The starting design is a 77-residue helical minibinder against NusG, a bacterial transcription termination/antitermination protein. Every structure and binding outcome here comes from computation, and none has been measured.

Target sequence: MSKKWYGVHTYSGFENKVRLSLQERVKNLGLEEFFGEILIPSETVVELKKGEKKTSSRKFFPGYILVNMELNDETWHVVKETSKVTGFVGGNNPFAIPDEEVAKITRRMEEGAEKPRPKVEFEVGETVRVVDGPFLNFAGVVEDVKPDKGKLRVMVSIFGRATPVELEFMQVEKQ

Starting binder: GLSEEELEEFLAIEDYLRFLMRMLRAIVYLEDSEKADEMYDVFETKGIEAGVEVLKKYFTDEEIKEVIKRYEELANQ

Here is the predicted structure of the unmutated complex.
């Protein structure tokens, strides 16, 4: 029996907590033989803070983790029932991700660790407030960050609807 | 139209295709961030059918091709 890679939806910002919780549940239930690695697609970023080099990770695929596992009724339920998991990619009929495609993500993660990038102040899932432009004083949740362009996409609540708006870093601030 | 089972399959496939668009963007981003942004935005702004054409150009895996073919079959009913 071979393990395959599956995408798992999580609440944004909970990817690390889900990985730890899932690993513990797998161990406690004696299911380690059916699970391999759990990946959170991210890259290393650095900043100087008070003269100290500090490193952290920036998720480039927020709201998802990649789980290497043998899929059966028991393992499916263990993942699905983990707190802050909303489900598998594909729902009740999960689709495996080809190993070669996951390897591309792993290579990107390794490259980011060898050549860390300057930290971008904003991450997907953060709440921000618009401080300039036609959406001044609206709040929103960061949906995407384009660090090389200095831009982000924010889901801004306008008249009760979430509306995607492209903004520059200088047009928003963290809440 | 689609049966209840075919609709569930169709929605599952759409979820997977959206996931693949995000994954492809993440893979391409370092070499050509503008192209990566275009790929992501196609799905969000021009509809999933346009996003499928982008996916077909980048993924050669037979499993992914079969899923895309199934999507197209269901979308044309």
């Amino acid at each position: 029996m071979s393990k395959k890679w599956y995408g798992v939806h999580t609440y944004s910002g909970f990817e690390n907590k889900v990985r730890l919780s899932l690993q513990e549940r797998v161990k406690n239930l004696g299911l380690e033989e059916f699970f391999g690695e759990i990946l959170i697609p991210s890259e290393t970023v650095v900043e100087l803070k008070k003269g100290e080099k500090k490193t952290s990770s920036r998720k480039f695929f927020p709201g998802y983790i990649l789980v290497n596992m043998e899929l059966n009724d028991e393992t499916w339920h263990v993942v699905k029932e983990t707190s802050k998991v909303t489900g598998f990619v594909g729902g009740n009929n999960p689709f495996a991700i080809p190993d070669e495609e996951v390897a591309k993500i792993t290579r990107r993660m390794e490259e980011g660790a060898e050549k860390p990038r300057p930290k971008v102040e904003f991450e997907v899932g953060e709440t921000v407030r618009v401080v300039d432009g036609p959406f001044l004083n609206f709040a929103g949740v960061v949906e995407d960050v384009k660090p090389d362009k200095g831009k982000l996409r924010v889901m801004v609540s306008i008249f009760g609807r979430a509306t995607p708006v492209e903004l520059e870093f200088m047009q928003v601030e963290k809440q | 139209g689609l049966s209840e089972e075919e609709l569930e399959e169709f929605l599952a496939i759409e979820d997977y295709l959206r996931f693949l668009m995000r994954m492809l963007r993440a893979i391409v981003y370092l070499e050509d961030s503008e192209k990566a942004d275009e790929m992501y935005d196609v799905f969000e702004t021009k509809g999933i059918e346009a996003g499928v054409e982008v996916l077909k150009k980048y993924f050669t895996d037979e499993e992914i091709k079969e899923v895309i073919k199934r999507y197209e079959e269901l979308a044309n009913q």

The binder's helix 1 makes most of the interface. Its Y16, F19 and M23 lie along a largely hydrophobic stretch of the target that includes F61, Y64, V89, F95 and I97. Helix 2 meets charged target residues around K146, while helix 4 touches the target's F95 and P98. Substitutions always refer to the binder, and each design is built from and compared with the best so far, called the reference.

## Design 1

Problem: Would I13V, A26S, I27M and E66K together change predicted binding?

Solution: Yes, they strengthen it, and all four enter the reference. In helix 1, S26 adds a hydrogen bond to the backbone of target F60, which alanine's side chain cannot make. I27 lay against target K104 and I105, whereas the longer M27 reaches F60, I105 and R108. V13 keeps its contact with target F95, and position 66 in helix 4 stays clear of the target. This comparison cannot divide the credit.

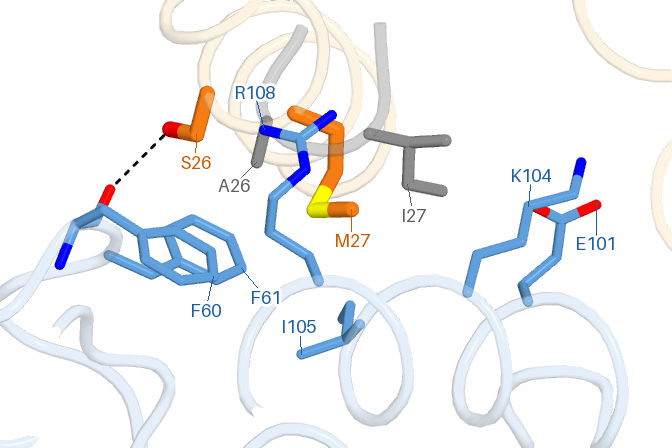
I27M and A26S near target F60, I105 and R108, with old side chains gray, new ones orange and target residues blue. Only one of the repeated predictions is pictured each time, with dashes for its possible hydrogen bonds; only those that persist from model to model count as bonds in the text.

## Design 2

Problem: Which is predicted to bind more tightly, the R22D variant or the reference?

Solution: The variant, so D22 is carried forward. In helix 1, R22 only grazed target F61 and Y64. Aspartate settles against both and hydrogen-bonds to Y64. A short acceptor seems to suit the tyrosine hydroxyl, enough to outweigh a lost salt bridge between binder E31 and target R108.

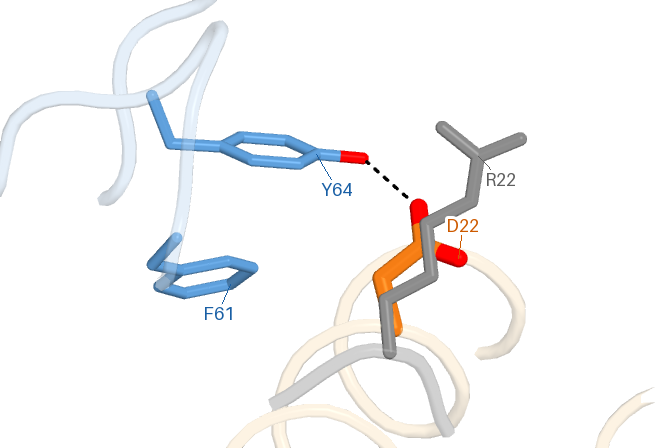
R22D beside target F61 and Y64.

## Design 3

Problem: For predicted binding, is E34Q with K35Q an upgrade or a downgrade?

Solution: A steep downgrade, and the model cannot place the binder reliably. In helix 2, E34 merely brushed target K149 and K35 had no lasting contact. Removing their charges might disturb the helix, but such sparse contacts do not explain the drop.

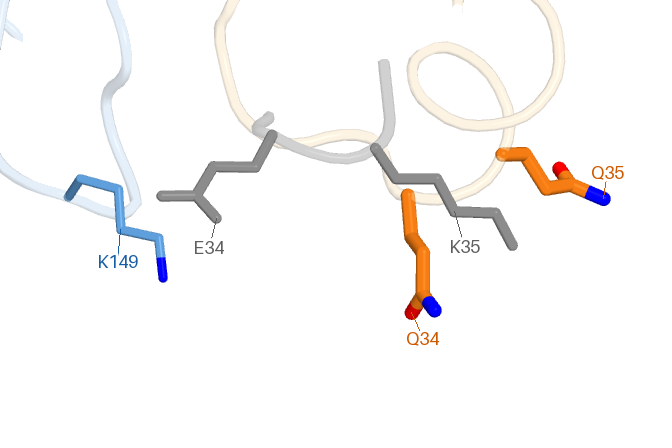
E34Q and K35Q overlaid on the reference pose, near target K149.

## Design 4

Problem: Are V42E and E62P expected to hurt binding?

Solution: Yes, predicted binding suffers. Neither position, in helices 2 and 4 respectively, engages the target before or after. Elsewhere, binder L30 gains packing against target R117, while M27 loses target F60. The new charge or the proline may shift the helices indirectly.

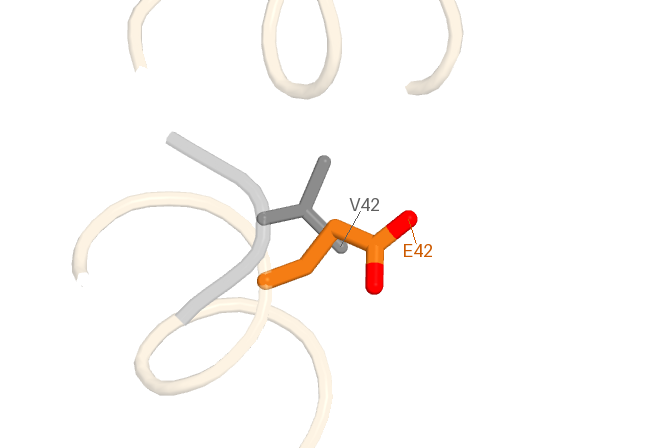
V42E, with no target residue close enough to draw.

## Design 5

Problem: What does V28T do to predicted binding?

Solution: It becomes much weaker, with no dependable pose. V28 sits in helix 1 without a stable target contact. Threonine is similar in shape but more polar, and the contacts offer no explanation.

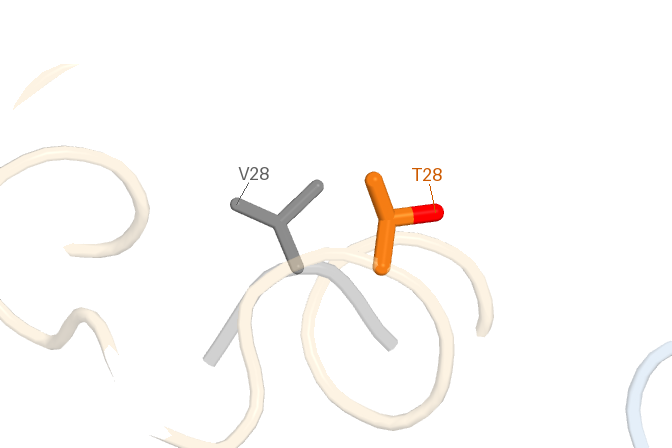
V28T overlaid on the reference pose, with no target residue in range.

## Design 6

Problem: Is predicted binding lower or higher after T60D and K69E?

Solution: Lower. Loop position 60 and helix 4 position 69 stay off the target in both designs. The pair makes the binder more negative, but no contact accounts for the loss.

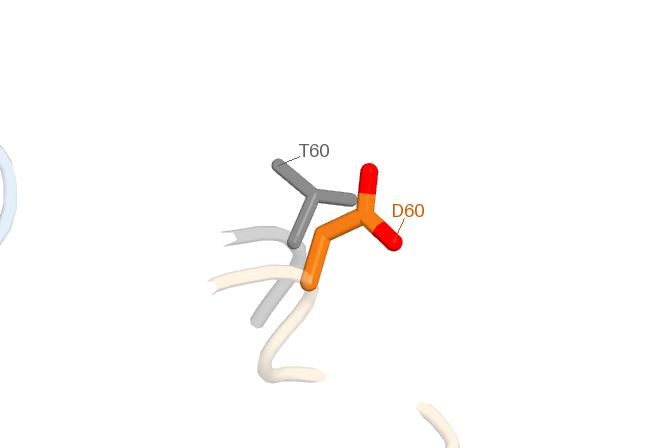
T60D, with no target residue nearby.

## Design 7

Problem: Would Y16M make any difference to predicted binding?

Solution: Yes, it is far weaker, and the pose becomes uncertain. Y16 in helix 1 rests on target V89 and F95 and hydrogen-bonds to the backbone of A96. Methionine offers neither ring nor hydroxyl, so it probably gives up a well-fitted anchor.

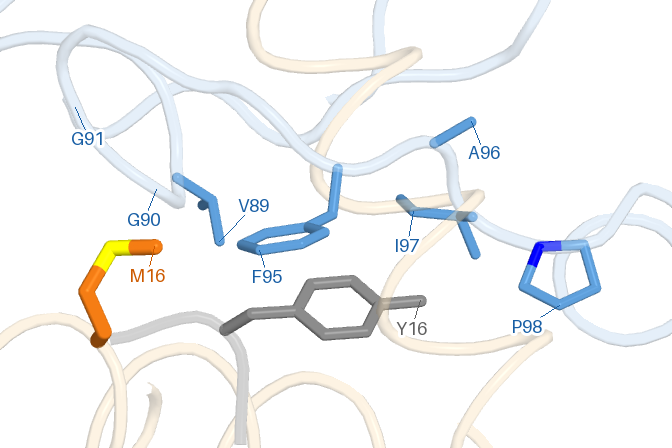
Y16M overlaid on the reference pose, near target V89, F95 and A96.

## Design 8

Problem: Compare the reference with a variant carrying Y16F, M27F, L30W and I64T: which is predicted to bind more tightly?

Solution: The reference, by a wide margin. F16 still meets target V89 and F95 but cannot bond to A96. F27 trades target F60 and R108 for E101. W30 adds target I105 but loses the backbone hydrogen bond to R117. In helix 4, T64 only skims target P98, where isoleucine packed. Any of these could contribute.

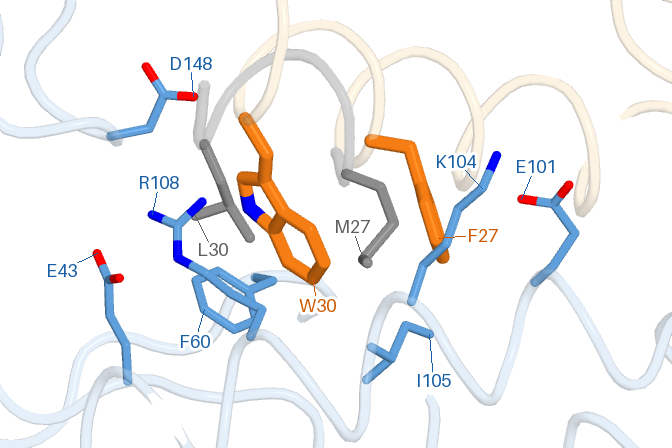
L30W and M27F among target F60, E101, K104, I105 and R108.

## Design 9

Problem: Is M27I an upgrade or a downgrade for predicted binding?

Solution: A large downgrade. Methionine spans target F60, K104, I105 and R108, while isoleucine retains only I105. Binder E8 also loses its hydrogen bond to target N92. This lone reversal suggests that methionine's flexible reach matters and contributed to Design 1.

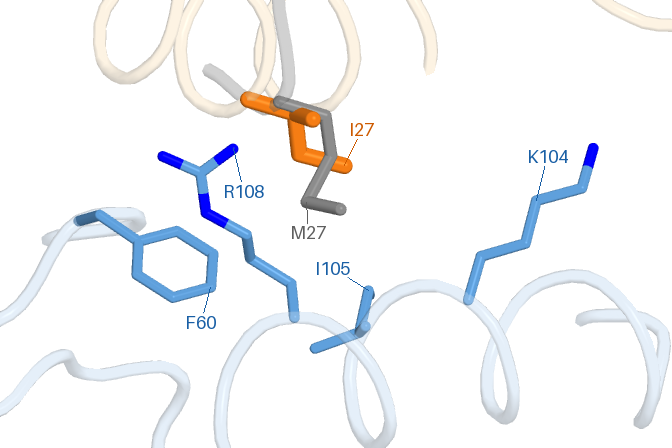
M27I beside target F60, K104, I105 and R108.

## Design 10

Problem: Do Y16F, F19W, M23Y and E34D together harm predicted binding?

Solution: Yes, badly, and no reliable pose emerges. In the reference, F19 nestles among target G7, F61, Y64, L66, V89 and I97, with M23 against F61 and I105. Bulkier rings may crowd these sites. Y16F also removes a hydrogen-bonding hydroxyl, and E34D shortens an acid near target K149, so no single cause stands out.

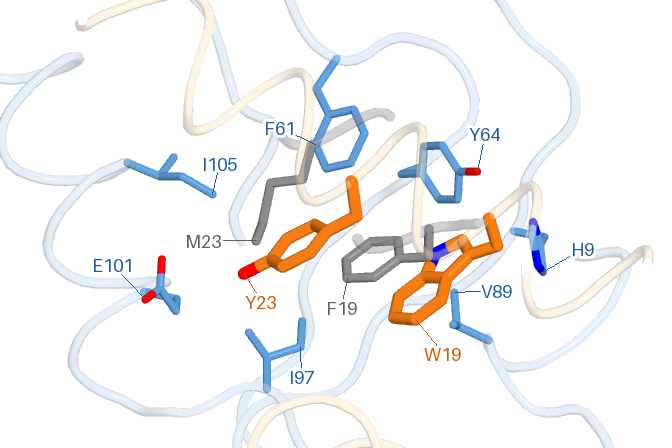
F19W and M23Y overlaid on the reference pose, near target F61, Y64, V89 and I105.

## Design 11

Problem: What consequence do Y71F and A75K have for predicted binding?

Solution: It weakens sharply, though neither helix 4 position holds a target contact before or after. Binder F19 loses target G7, and M27 loses F60 and R108. Binder E31 regains its salt bridge to target R108, but binder D61 approaches the like-charged target E100. The effect appears indirect.

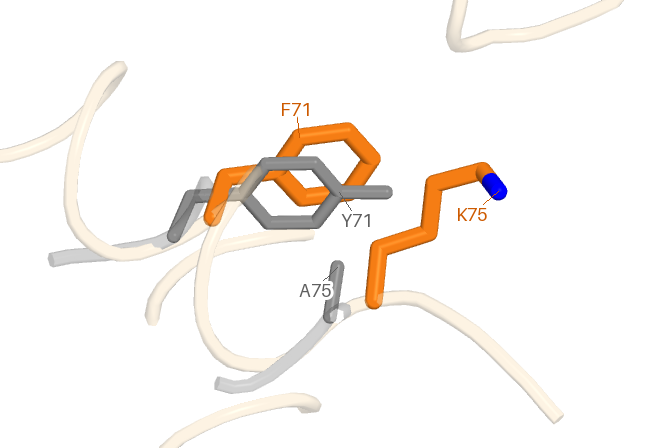
Y71F and A75K, with no target residue close enough to show.

## Design 12

Problem: After Y29I, is predicted binding lower or higher?

Solution: Much lower, with no trustworthy pose. Y29 in helix 1 leans on target P147. Aromatic rings pack well against proline, and a shorter, branched isoleucine probably cannot supply that flat surface.

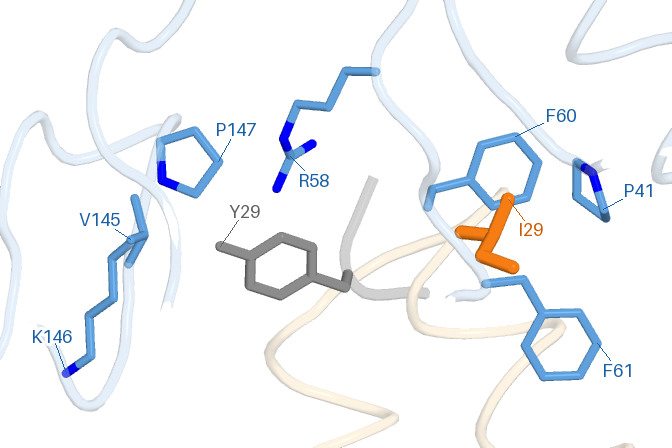
Y29I overlaid on the reference pose, near target V145, K146 and P147.

## Design 13

Problem: Would the E8K variant be expected to bind differently from the reference?

Solution: Yes, far more weakly, and its placement is uncertain. E8, early in helix 1, hydrogen-bonds to target N92. Lysine reverses the charge and cannot accept a hydrogen bond, which may loosen this end of the helix.

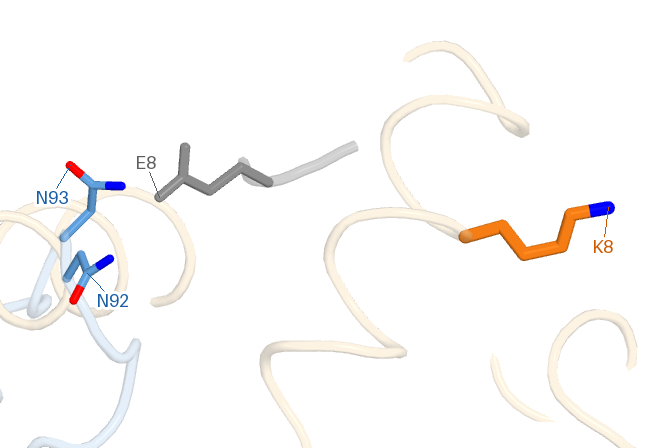
E8K overlaid on the reference pose, beside target N92 and N93.

## Design 14

Problem: Which has tighter predicted binding, the reference or the variant with V28T and T60D?

Solution: The variant, which becomes the reference. Neither position contacts the target steadily before or after, and binder S33 loses a backbone hydrogen bond to target D148, so the contacts do not explain the gain. V28T lost alone, and T60D lost alongside K69E. Their effects may depend on context, or the predictions may be unsteady here.

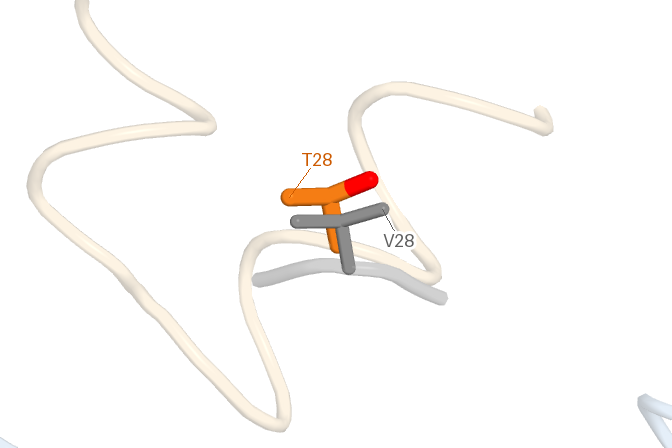
V28T, with no target residue within drawing distance.

## Design 15

Problem: For predicted binding, are F19A and F59Y an upgrade or a downgrade?

Solution: A major downgrade. A19 keeps only target Y64 and V89 from phenylalanine's broad pocket, while loop residue 59 still meets target E101. Binder D15 and Y29 also stop packing against target H9 and P147, respectively. The emptied pocket is the likelier cause, although F19A is not tested alone.

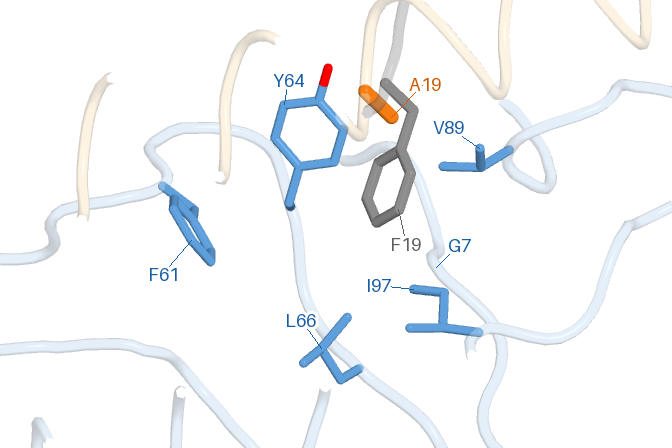
F19A among target G7, F61, Y64, L66, V89 and I97.

## What this target wants

The best design overall is Design 14, carrying I13V, R22D, A26S, I27M, V28T, T60D and E66K. Its modelled interface is confident, and it is predicted to bind far better than the start.

Final binder: GLSEEELEEFLAVEDYLRFLMDMLRSMTYLEDSEKADEMYDVFETKGIEAGVEVLKKYFDDEEIKKVIKRYEELANQ

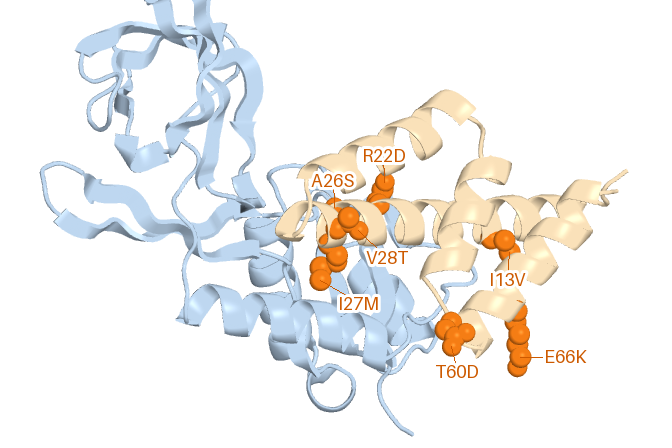
The final complex, with the target pale blue, the binder pale orange and side chains that differ from the start as orange spheres.

The predictions favor an interface carried by binder helix 1. They support tyrosine at 16 for packing and a bond to the backbone of target A96, flexible methionine at 27 for reaching target F60 and R108, and tyrosine at 29 against target P147. Phenylalanine at 19 and methionine at 23 appear to suit the hydrophobic patch around target F61, though both are changed only in combinations.

Around that core, the predictions favor hydrogen-bonding side chains: glutamate at 8 for target N92, aspartate at 22 for target Y64 and, less certainly, serine at 26 for the backbone of target F60. They argue against resizing the central hydrophobic residues, dropping the hydroxyl at 16 or reversing the charge at 8. Avoid assuming that positions off the interface are free to change, since substitutions there move predicted binding in both directions.